Minibinder substitutions against a Pseudomonas cupin domain protein

The target was a cupin type-2 domain-containing protein from Pseudomonas.

Target sequence: MLCNNGIPHQKKNTGQTSGSNFSQQGHPDMPYRLLITAALIALTGNAVAQQASPTVESRVLLKSKTSWDGTPYIAYPKGQPELTVLKINIPANTALKWHSHPIPNAAYVASGEITVEKRDSNKEIRLKKGDALAERVDIVHRGKTGDTPVELIVFYAATEATPLSQ

Starting binder sequence: QPNPEPLSEERVSELVRAAESATSEEDRKEVADRIFKASDQPPKNPDQARRLARALEILVERGGANEEEARQYVRVYRSKAERLEAAEQ

In silico complex, binder last:
């Protein structure tokens, strides 16, 4: 029925190893090694905060003379440039039609995952969020999704006279 | 990644002769498939690519090759030739 409201006896610390730096550390809580470490971290943090300021940061996602399978890019198409950026949403469990691109293009995976595969070989590459791909020129391929959809951003170095896909 | 080996003139000539000499629909389908797979190797010059495109056209005209599929690869080989010509200029 009722619990004893008696003050619990103070118990000695359980399992303190004899190697504890116990002394009048008043640790409680943190051995002096931890306090020293914390102070060093705090000083380091303050120094970093005082020196650091926001800077422009960049990270290379793609820089390549070849497509993902090692095939060299040859030339940009000639003619009036017409840059094209597509946002492509592909549902889960979907395989796109087999197609080729007559122009250099690069894809970025904004969300999800996709596998890009060649038609006539077992060569494929899997991409996930944050990946960029140097896509193939003049090779029949497709993308396909597994159990999750994908959102792609695709840049085409196109011209007025050249289709994006064929 | 290593660059794919370019098409040899011997390989291109063999595929072209095979397309010209194939007599059955089954043989023409097989030769078309070989030309499709050859598209993974870069042609050395525009002439090689255009000869393979013509070989596929022959196979379509004579029957046996899937027309839609073969015409897709005709466009592939023609685009490869155009790209190589642009790079030569």
């Amino acid at each position: 029925m009722l619990c004893n409201n008696g003050i619990p006896h103070q118990k000695k610390n359980t399992g303190q190893t004899s190697g504890s730096n116990f002394s009048q550390q008043g640790h409680p809580d943190m051995p002096y090694r931890l306090l020293i470490t914390a102070a060093l971290i705090a000083l380091t943090g303050n120094a970093v905060a005082q020196q650091a300021s926001p800077t422009v940061e960049s990270r290379v996602l793609l820089k390549s003379k070849t497509s993902w399978d090692g095939t060299p890019y040859i030339a940009y198409p000639k003619g009036q440039p017409e840059l094209t950026v597509l946002k492509i949403n592909i549902p889960a469990n979907t395989a796109l039609k087999w197609h080729s691109h007559p122009i250099p293009n690069a894809a970025y995976v904004a969300s999800g995952e996709i596998t890009v595969e060649k038609r006539d070989s077992n060569k494929e590459i899997r991409l996930k969020k944050g990946d960029a791909l140097a896509e193939r020129v003049d090779i029949v391929h497709r993308g396909k999704t597994g159990d999750t959809p994908v959102e792609l951003i695709v840049f085409y170095a196109a011209t007025e006279a050249t289709p994006l896909s064929q | 990644q290593p660059n794919p080996e370019p098409l040899s003139e011997e390989r291109v000539s063999e595929l072209v002769r095979a397309a010209e000499s194939a007599t059955s629909e089954e043989d023409r389908k097989e030769v078309a498939d070989r030309i499709f797979k050859a598209s993974d190797q870069p042609p050395k010059n525009p002439d090689q690519a255009r000869r393979l495109a013509r070989a596929l056209e022959i196979l379509v005209e004579r029957g046996g090759a899937n027309e839609e599929e073969a015409r897709q690869y005709v466009r592939v080989y023609r685009s490869k030739a155009e790209r190589l010509e642009a790079a030569e200029q």

Every structure and binding outcome below was computed, and none was measured.

Trial 1 made K80H, R83I and Q89F in the starting design and came out far behind in the prediction. In the binder's fourth helix, Lys80 had hydrogen-bonded to the backbone of target Asp138. Arg83 had reached the backbone of target Pro102 while lying against Ile74, Ala75 and Pro77, and the terminal Gln89 had only grazed target Lys78. The variant could not be placed reliably on the target. Shortening two long polar side chains may have hurt, but no single substitution could be blamed.

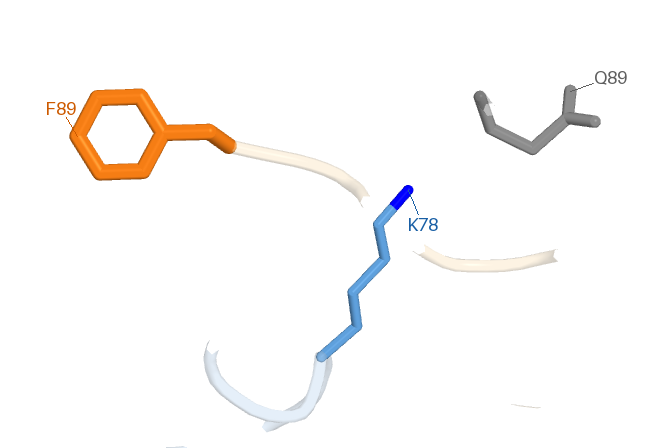
Q89F near target Lys78, with the variant laid onto the earlier pose, the old side chain gray, the new one orange and the target blue. These views use one predicted model apiece and draw its polar contacts as dashes; the text goes by what most predictions agree on, which may be fewer bonds.

Trial 2, R83M alone, came out plainly behind in the prediction. Methionine is long and flexible, but it lacks the charged, hydrogen-bonding tip with which arginine had reached target Pro102. No dependable binding pose emerged, suggesting that nonpolar bulk was not enough here.

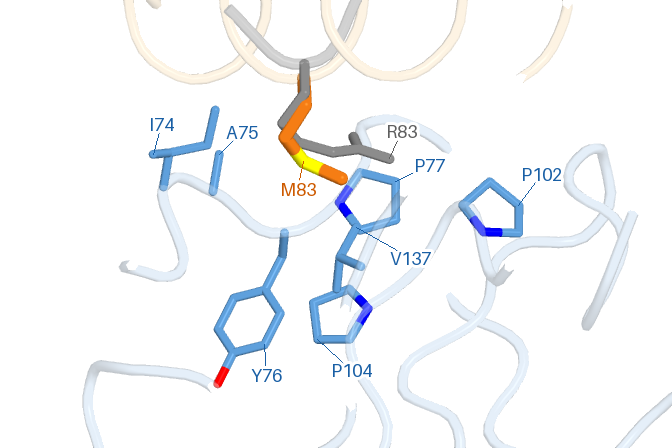
R83M among target Ile74, Ala75, Pro77, Pro102 and Val137.

Trial 3 combined E69I, L84V and A87V in the fourth helix and fell far behind in the prediction. Binder Glu69 had formed a salt bridge with target Arg119, Leu84 had rested on target Ile74, and Ala87 had made little contact. The new pose was uncertain. Isoleucine cannot form that salt bridge, and all three replacements are beta-branched and less suited to a helix, so either effect could have contributed.

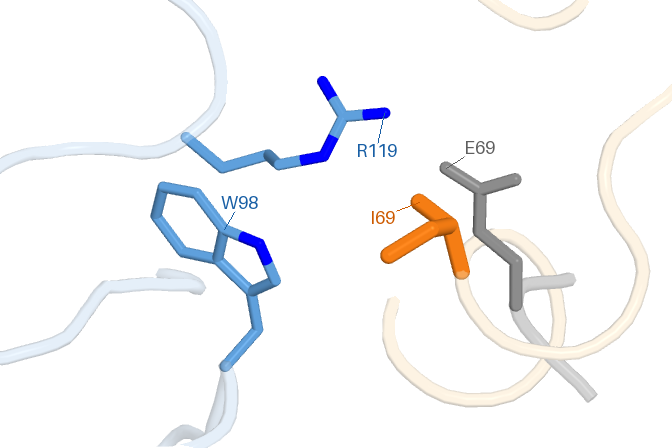
E69I near target Trp98 and Arg119.

In trial 4, F36Y, K44R and Q72M came out level with the starting design in the prediction. Binder position 36, in the second helix, stayed at the fringe of the interface, and loop position 44 had no lasting contact with either side chain. In the fourth helix, Gln72 had hydrogen-bonded to the backbone of target Trp98 and touched Val140, whereas Met72 packed against both. Binder Tyr73 gained a hydrogen bond to target Arg119, while Arg83 lost touch with target Ala75 and Pro77. The substitutions were not kept.

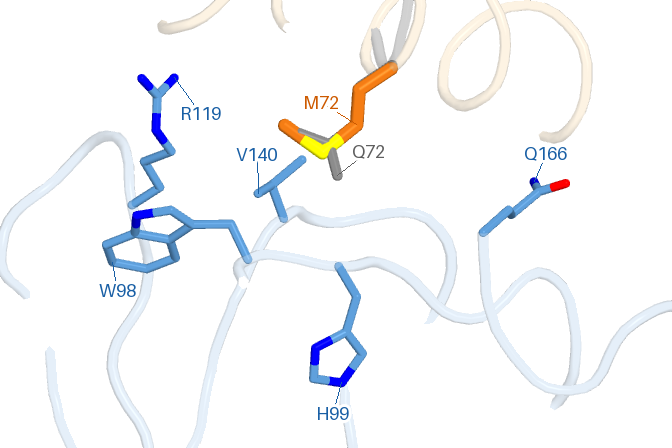
Q72M beside target Trp98, Arg119 and Val140.

Trial 5 tested Q72L, V76E and R83V, and the prediction put it far behind. No reliable pose was found. The substitutions removed the hydrogen-bonding groups of binder Gln72 and Arg83, and put a carboxylate where Val76 had lain against target Asp138. Repulsion between the two acids was a plausible cause, as was the loss of the arginine, which had already proved costly alone.

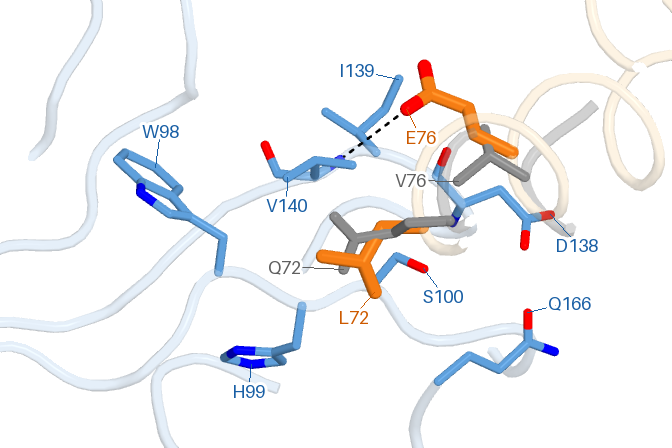
Q72L and V76E near target Trp98, Asp138 and Val140.

Trial 6 took Q72M by itself and finished level in the prediction. Methionine again traded the hydrogen bond to target Trp98 for packing against Trp98 and Val140, which suggested that either kind of contact could serve. Binder Arg83 left target Pro77, gaining contact with Val137 and a salt bridge to Asp138. The starting sequence remained the working design.

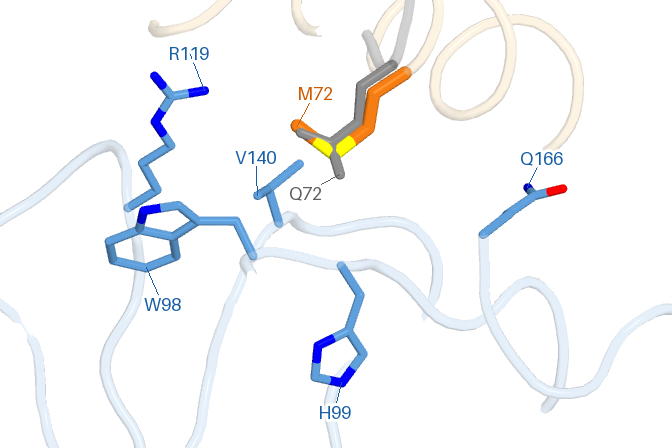
Q72M with target Trp98, His99 and Val140.

With E69A, L84A and A87F, trial 7 came out plainly behind in the prediction. The alanines removed the binder's acid facing target Arg119 and most of the side chain covering target Ile74, while phenylalanine added bulk at the edge. The pose was again uncertain. Since alanine favors helices, lost contacts could be an explanation shared with trial 3, although neither trial separated the positions.

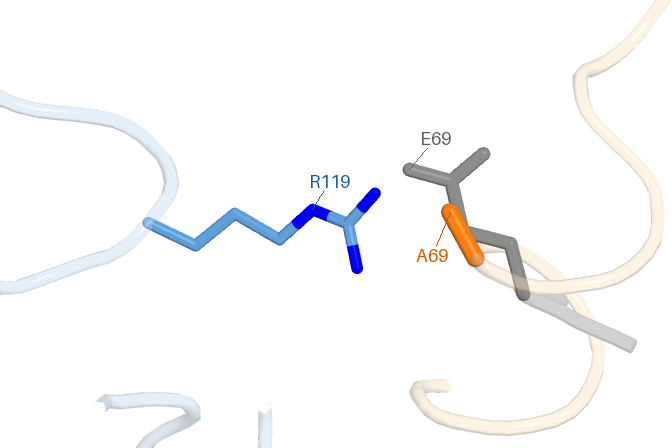
E69A opposite target Arg119.

Trial 8 made K80Q and came out far ahead in the prediction. Like the lysine, binder Gln80 packed on target Asp138 and hydrogen-bonded to its backbone, and it added a hydrogen bond through its own backbone. Its neutral amide, able to donate and accept hydrogen bonds, may have let the helix settle better against this loop. Elsewhere, the backbone of binder Ser39 gained a hydrogen bond to target Arg136. The binder's N-terminus also shifted: Asn3 met target Gly70, and Pro4 left target Thr71 and replaced Gln1 against target Asp69. Binder Arg83 lost contact with target Ala75. These modest changes did not fully explain so large a gain. The variant became the working design.

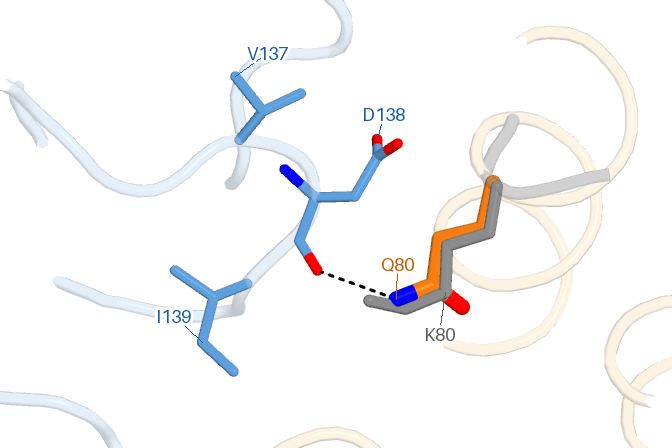
K80Q beside target Val137, Asp138 and Ile139.

Trial 9, P2N, was level with the working design in the prediction. This N-terminal binder residue hydrogen-bonded to target Lys123 through its backbone both before and after, so the side chain appeared to matter little. Pro2 was retained.

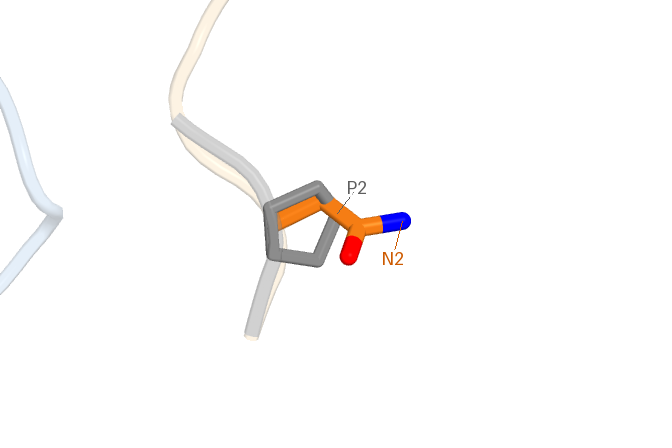
P2N, with no target residue close enough to be drawn.

Trial 10 brought together N3P, S21E and E69D, which came out plainly ahead in the prediction. Binder Pro3 lay against target Gly70 as the asparagine had, and position 21, in the first helix, stayed clear of the target. The shorter binder Asp69 kept the salt bridge to target Arg119 but lost the glutamate's packing there. Proline may have stiffened the N-terminal loop, and aspartate may have held the charge with less freedom of movement, but the contacts did not reveal the source of the gain. All three were carried into the working design.

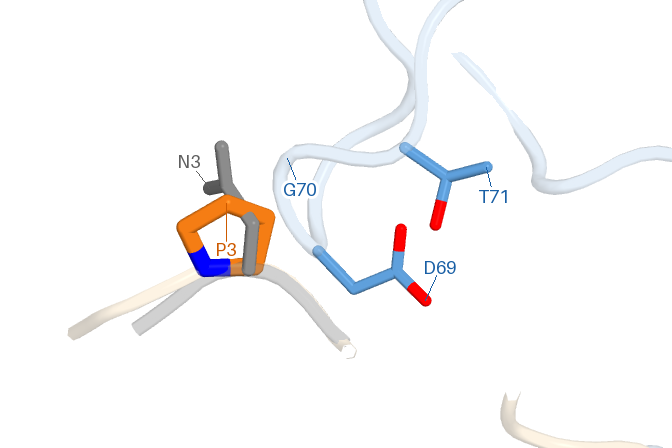
N3P next to target Asp69, Gly70 and Thr71.

In trial 11, F36Y came out neither ahead nor behind in the prediction. Either ring on the binder only brushed target Asp120, and the added hydroxyl found no steady partner. The substitution was dropped.

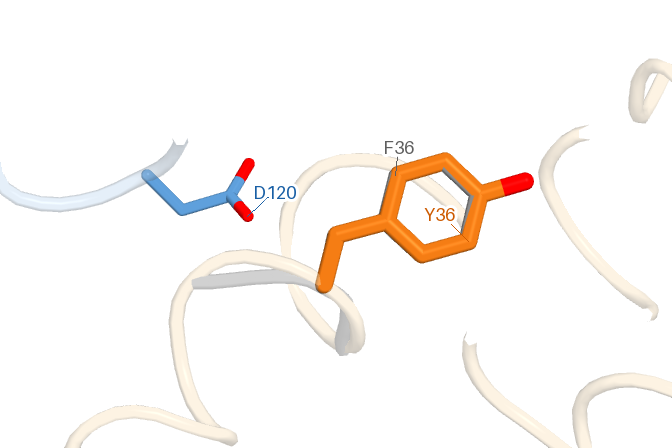
F36Y near target Asp120.

Trial 12 introduced K37E, R83S and A86P and landed plainly behind in the prediction. Binder Lys37 had lain against target Asp120, whereas the like-charged glutamate hardly reached it. In the working design, Arg83 packed on target Val137 and formed a salt bridge with Asp138, and the short serine lost both contacts. Ala86 had touched target Lys78 and hydrogen-bonded to it through the backbone. Proline, which tends to disrupt helices, lost that bond and most of the contact. Any of these losses could have mattered.

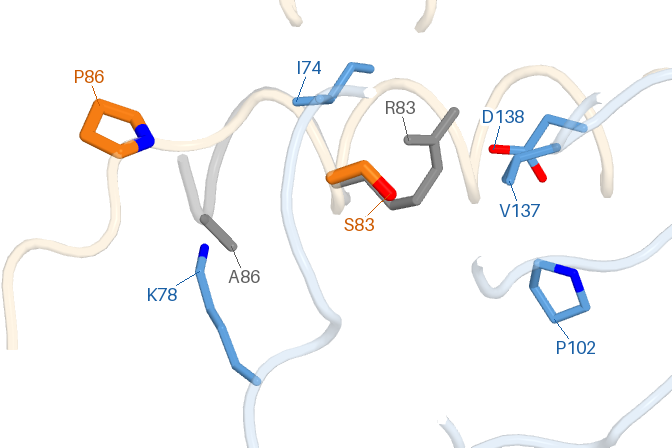
R83S and A86P near target Lys78, Val137 and Asp138.

Trial 13, Q80R, drew level in the prediction. Binder Arg80 still packed on target Asp138 and bonded to its backbone, but it lacked the bond from its own backbone and brought a positive charge close to target Arg136. Binder Lys37 also lost contact with target Asp120. Because arginine was tolerated, neither the loss of charge nor the extra backbone bond seemed enough to explain glutamine's advantage over lysine. Gln80 stayed.

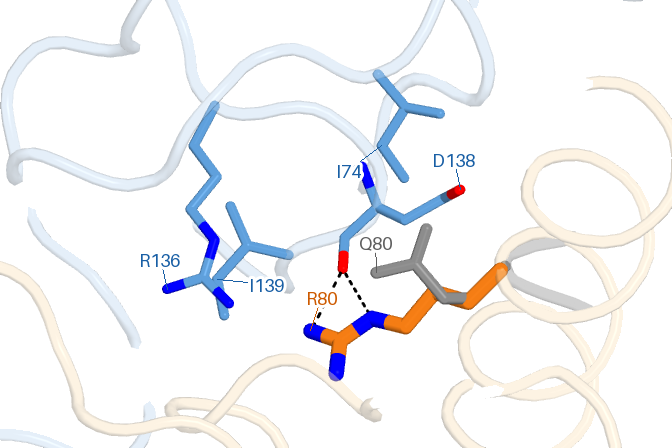
Q80R near target Arg136, Asp138 and Ile139.

Trial 14 made D40K, D69W and S79R, and came out far behind in the prediction. In the second helix, binder Asp40 had formed salt bridges with target Lys118 and Arg136, despite sitting near target Asp69. Binder Asp69 had paired with target Arg119, and Ser79 had hydrogen-bonded to target Asp138. The variant had no trustworthy pose. Removing both acids and setting a lysine against a basic patch probably spoiled the charge match, and the larger side chains may also have crowded the interface.

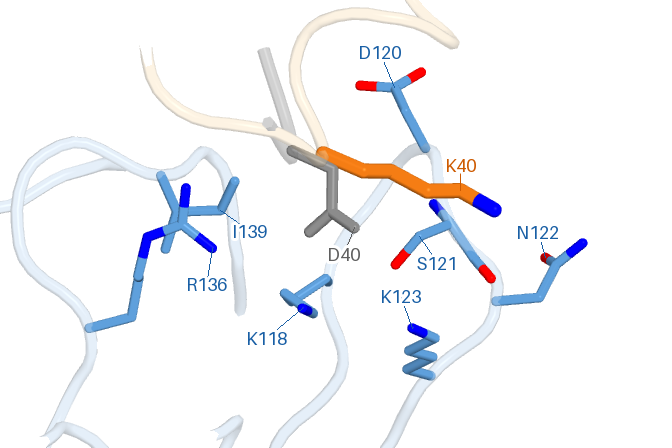
D40K near target Lys118, Lys123 and Arg136, with the variant laid onto the earlier pose.

For trial 15, with Q41M, Y73M and A86D, the prediction was essentially unchanged. Binder loop position 41 only skimmed target Arg136 either way, and Asp86 kept the alanine's contacts with target Lys78. Met73 gave up the tyrosine's hydrogen bond to target Asp120 and its packing on Asp120 and Val140. Binder Lys37 and Arg75 also lost their contacts with target Asp120 and Gln166, respectively. New contacts may have compensated, as binder Phe36 met target Asp120, Asp40 paired with target Lys123, and Gln72 bonded to target Arg119. None of the substitutions was kept.

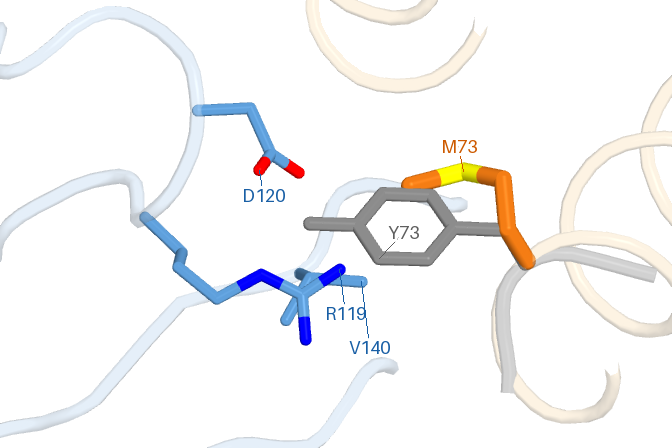
Y73M beside target Arg119, Asp120 and Val140.

Trial 16 combined S39L, Q72F and Q80K and ended far behind in the prediction. Binder Leu39 kept the backbone bond to target Arg136 and added packing on Ile139. Phe72 lost the bond to target Trp98 and lay against His99 and Val140. Lys80 formed a salt bridge with target Asp138 in place of the glutamine's hydrogen bonds. Binder Arg83 returned to target Pro102, while Ser79 lost its bond to target Asp138 and Arg75 left target Gln166. Undoing K80Q was a likely contributor, given trial 8, although the other substitutions could not be cleared.

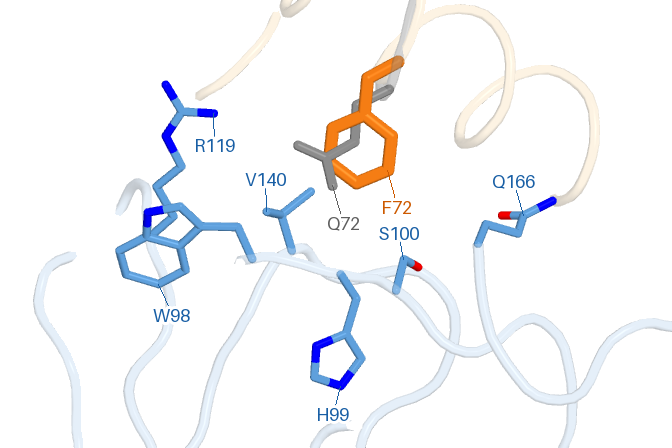
Q72F near target Trp98, His99 and Val140.

The best design overall was that of trial 10, carrying N3P, S21E, E69D and K80Q. It came out far ahead of the start in the prediction, with a confidently modelled interface.

Final binder sequence: QPPPEPLSEERVSELVRAAEEATSEEDRKEVADRIFKASDQPPKNPDQARRLARALEILVERGGANEEDARQYVRVYRSQAERLEAAEQ

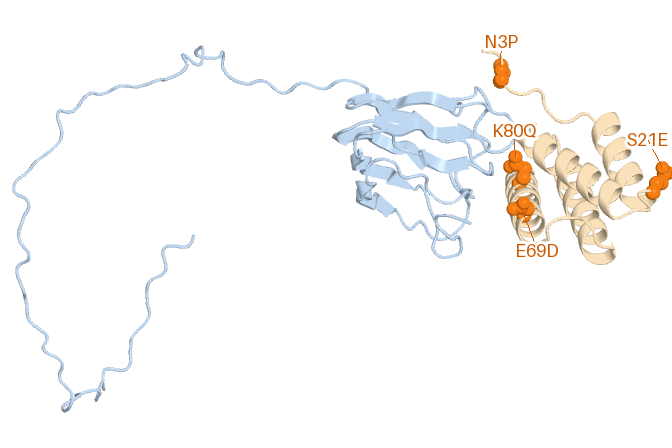
The whole final complex, with the target pale blue, the binder pale orange and the side chains that differ from the start as orange spheres.

The predictions favored a binder whose fourth helix met the target's Asp138 loop with Val76, Ser79, Gln80 and Arg83. The firmest evidence was for glutamine or arginine over lysine at binder position 80, and for arginine over methionine at 83. Combined substitutions also pointed to keeping acids at binder positions 40 and 69, facing target Lys118, Arg136 and Arg119, and leucine at 84 against target Ile74. Position 72 accepted glutamine or methionine beside target Trp98 and Val140, while positions 2 and 36 tolerated the changes tried. The predictions argued against replacing Arg83 with a short or nonpolar side chain. More tentatively, they disfavored an acid at 76, a base at 40, a nonpolar residue at 69 and proline at 86.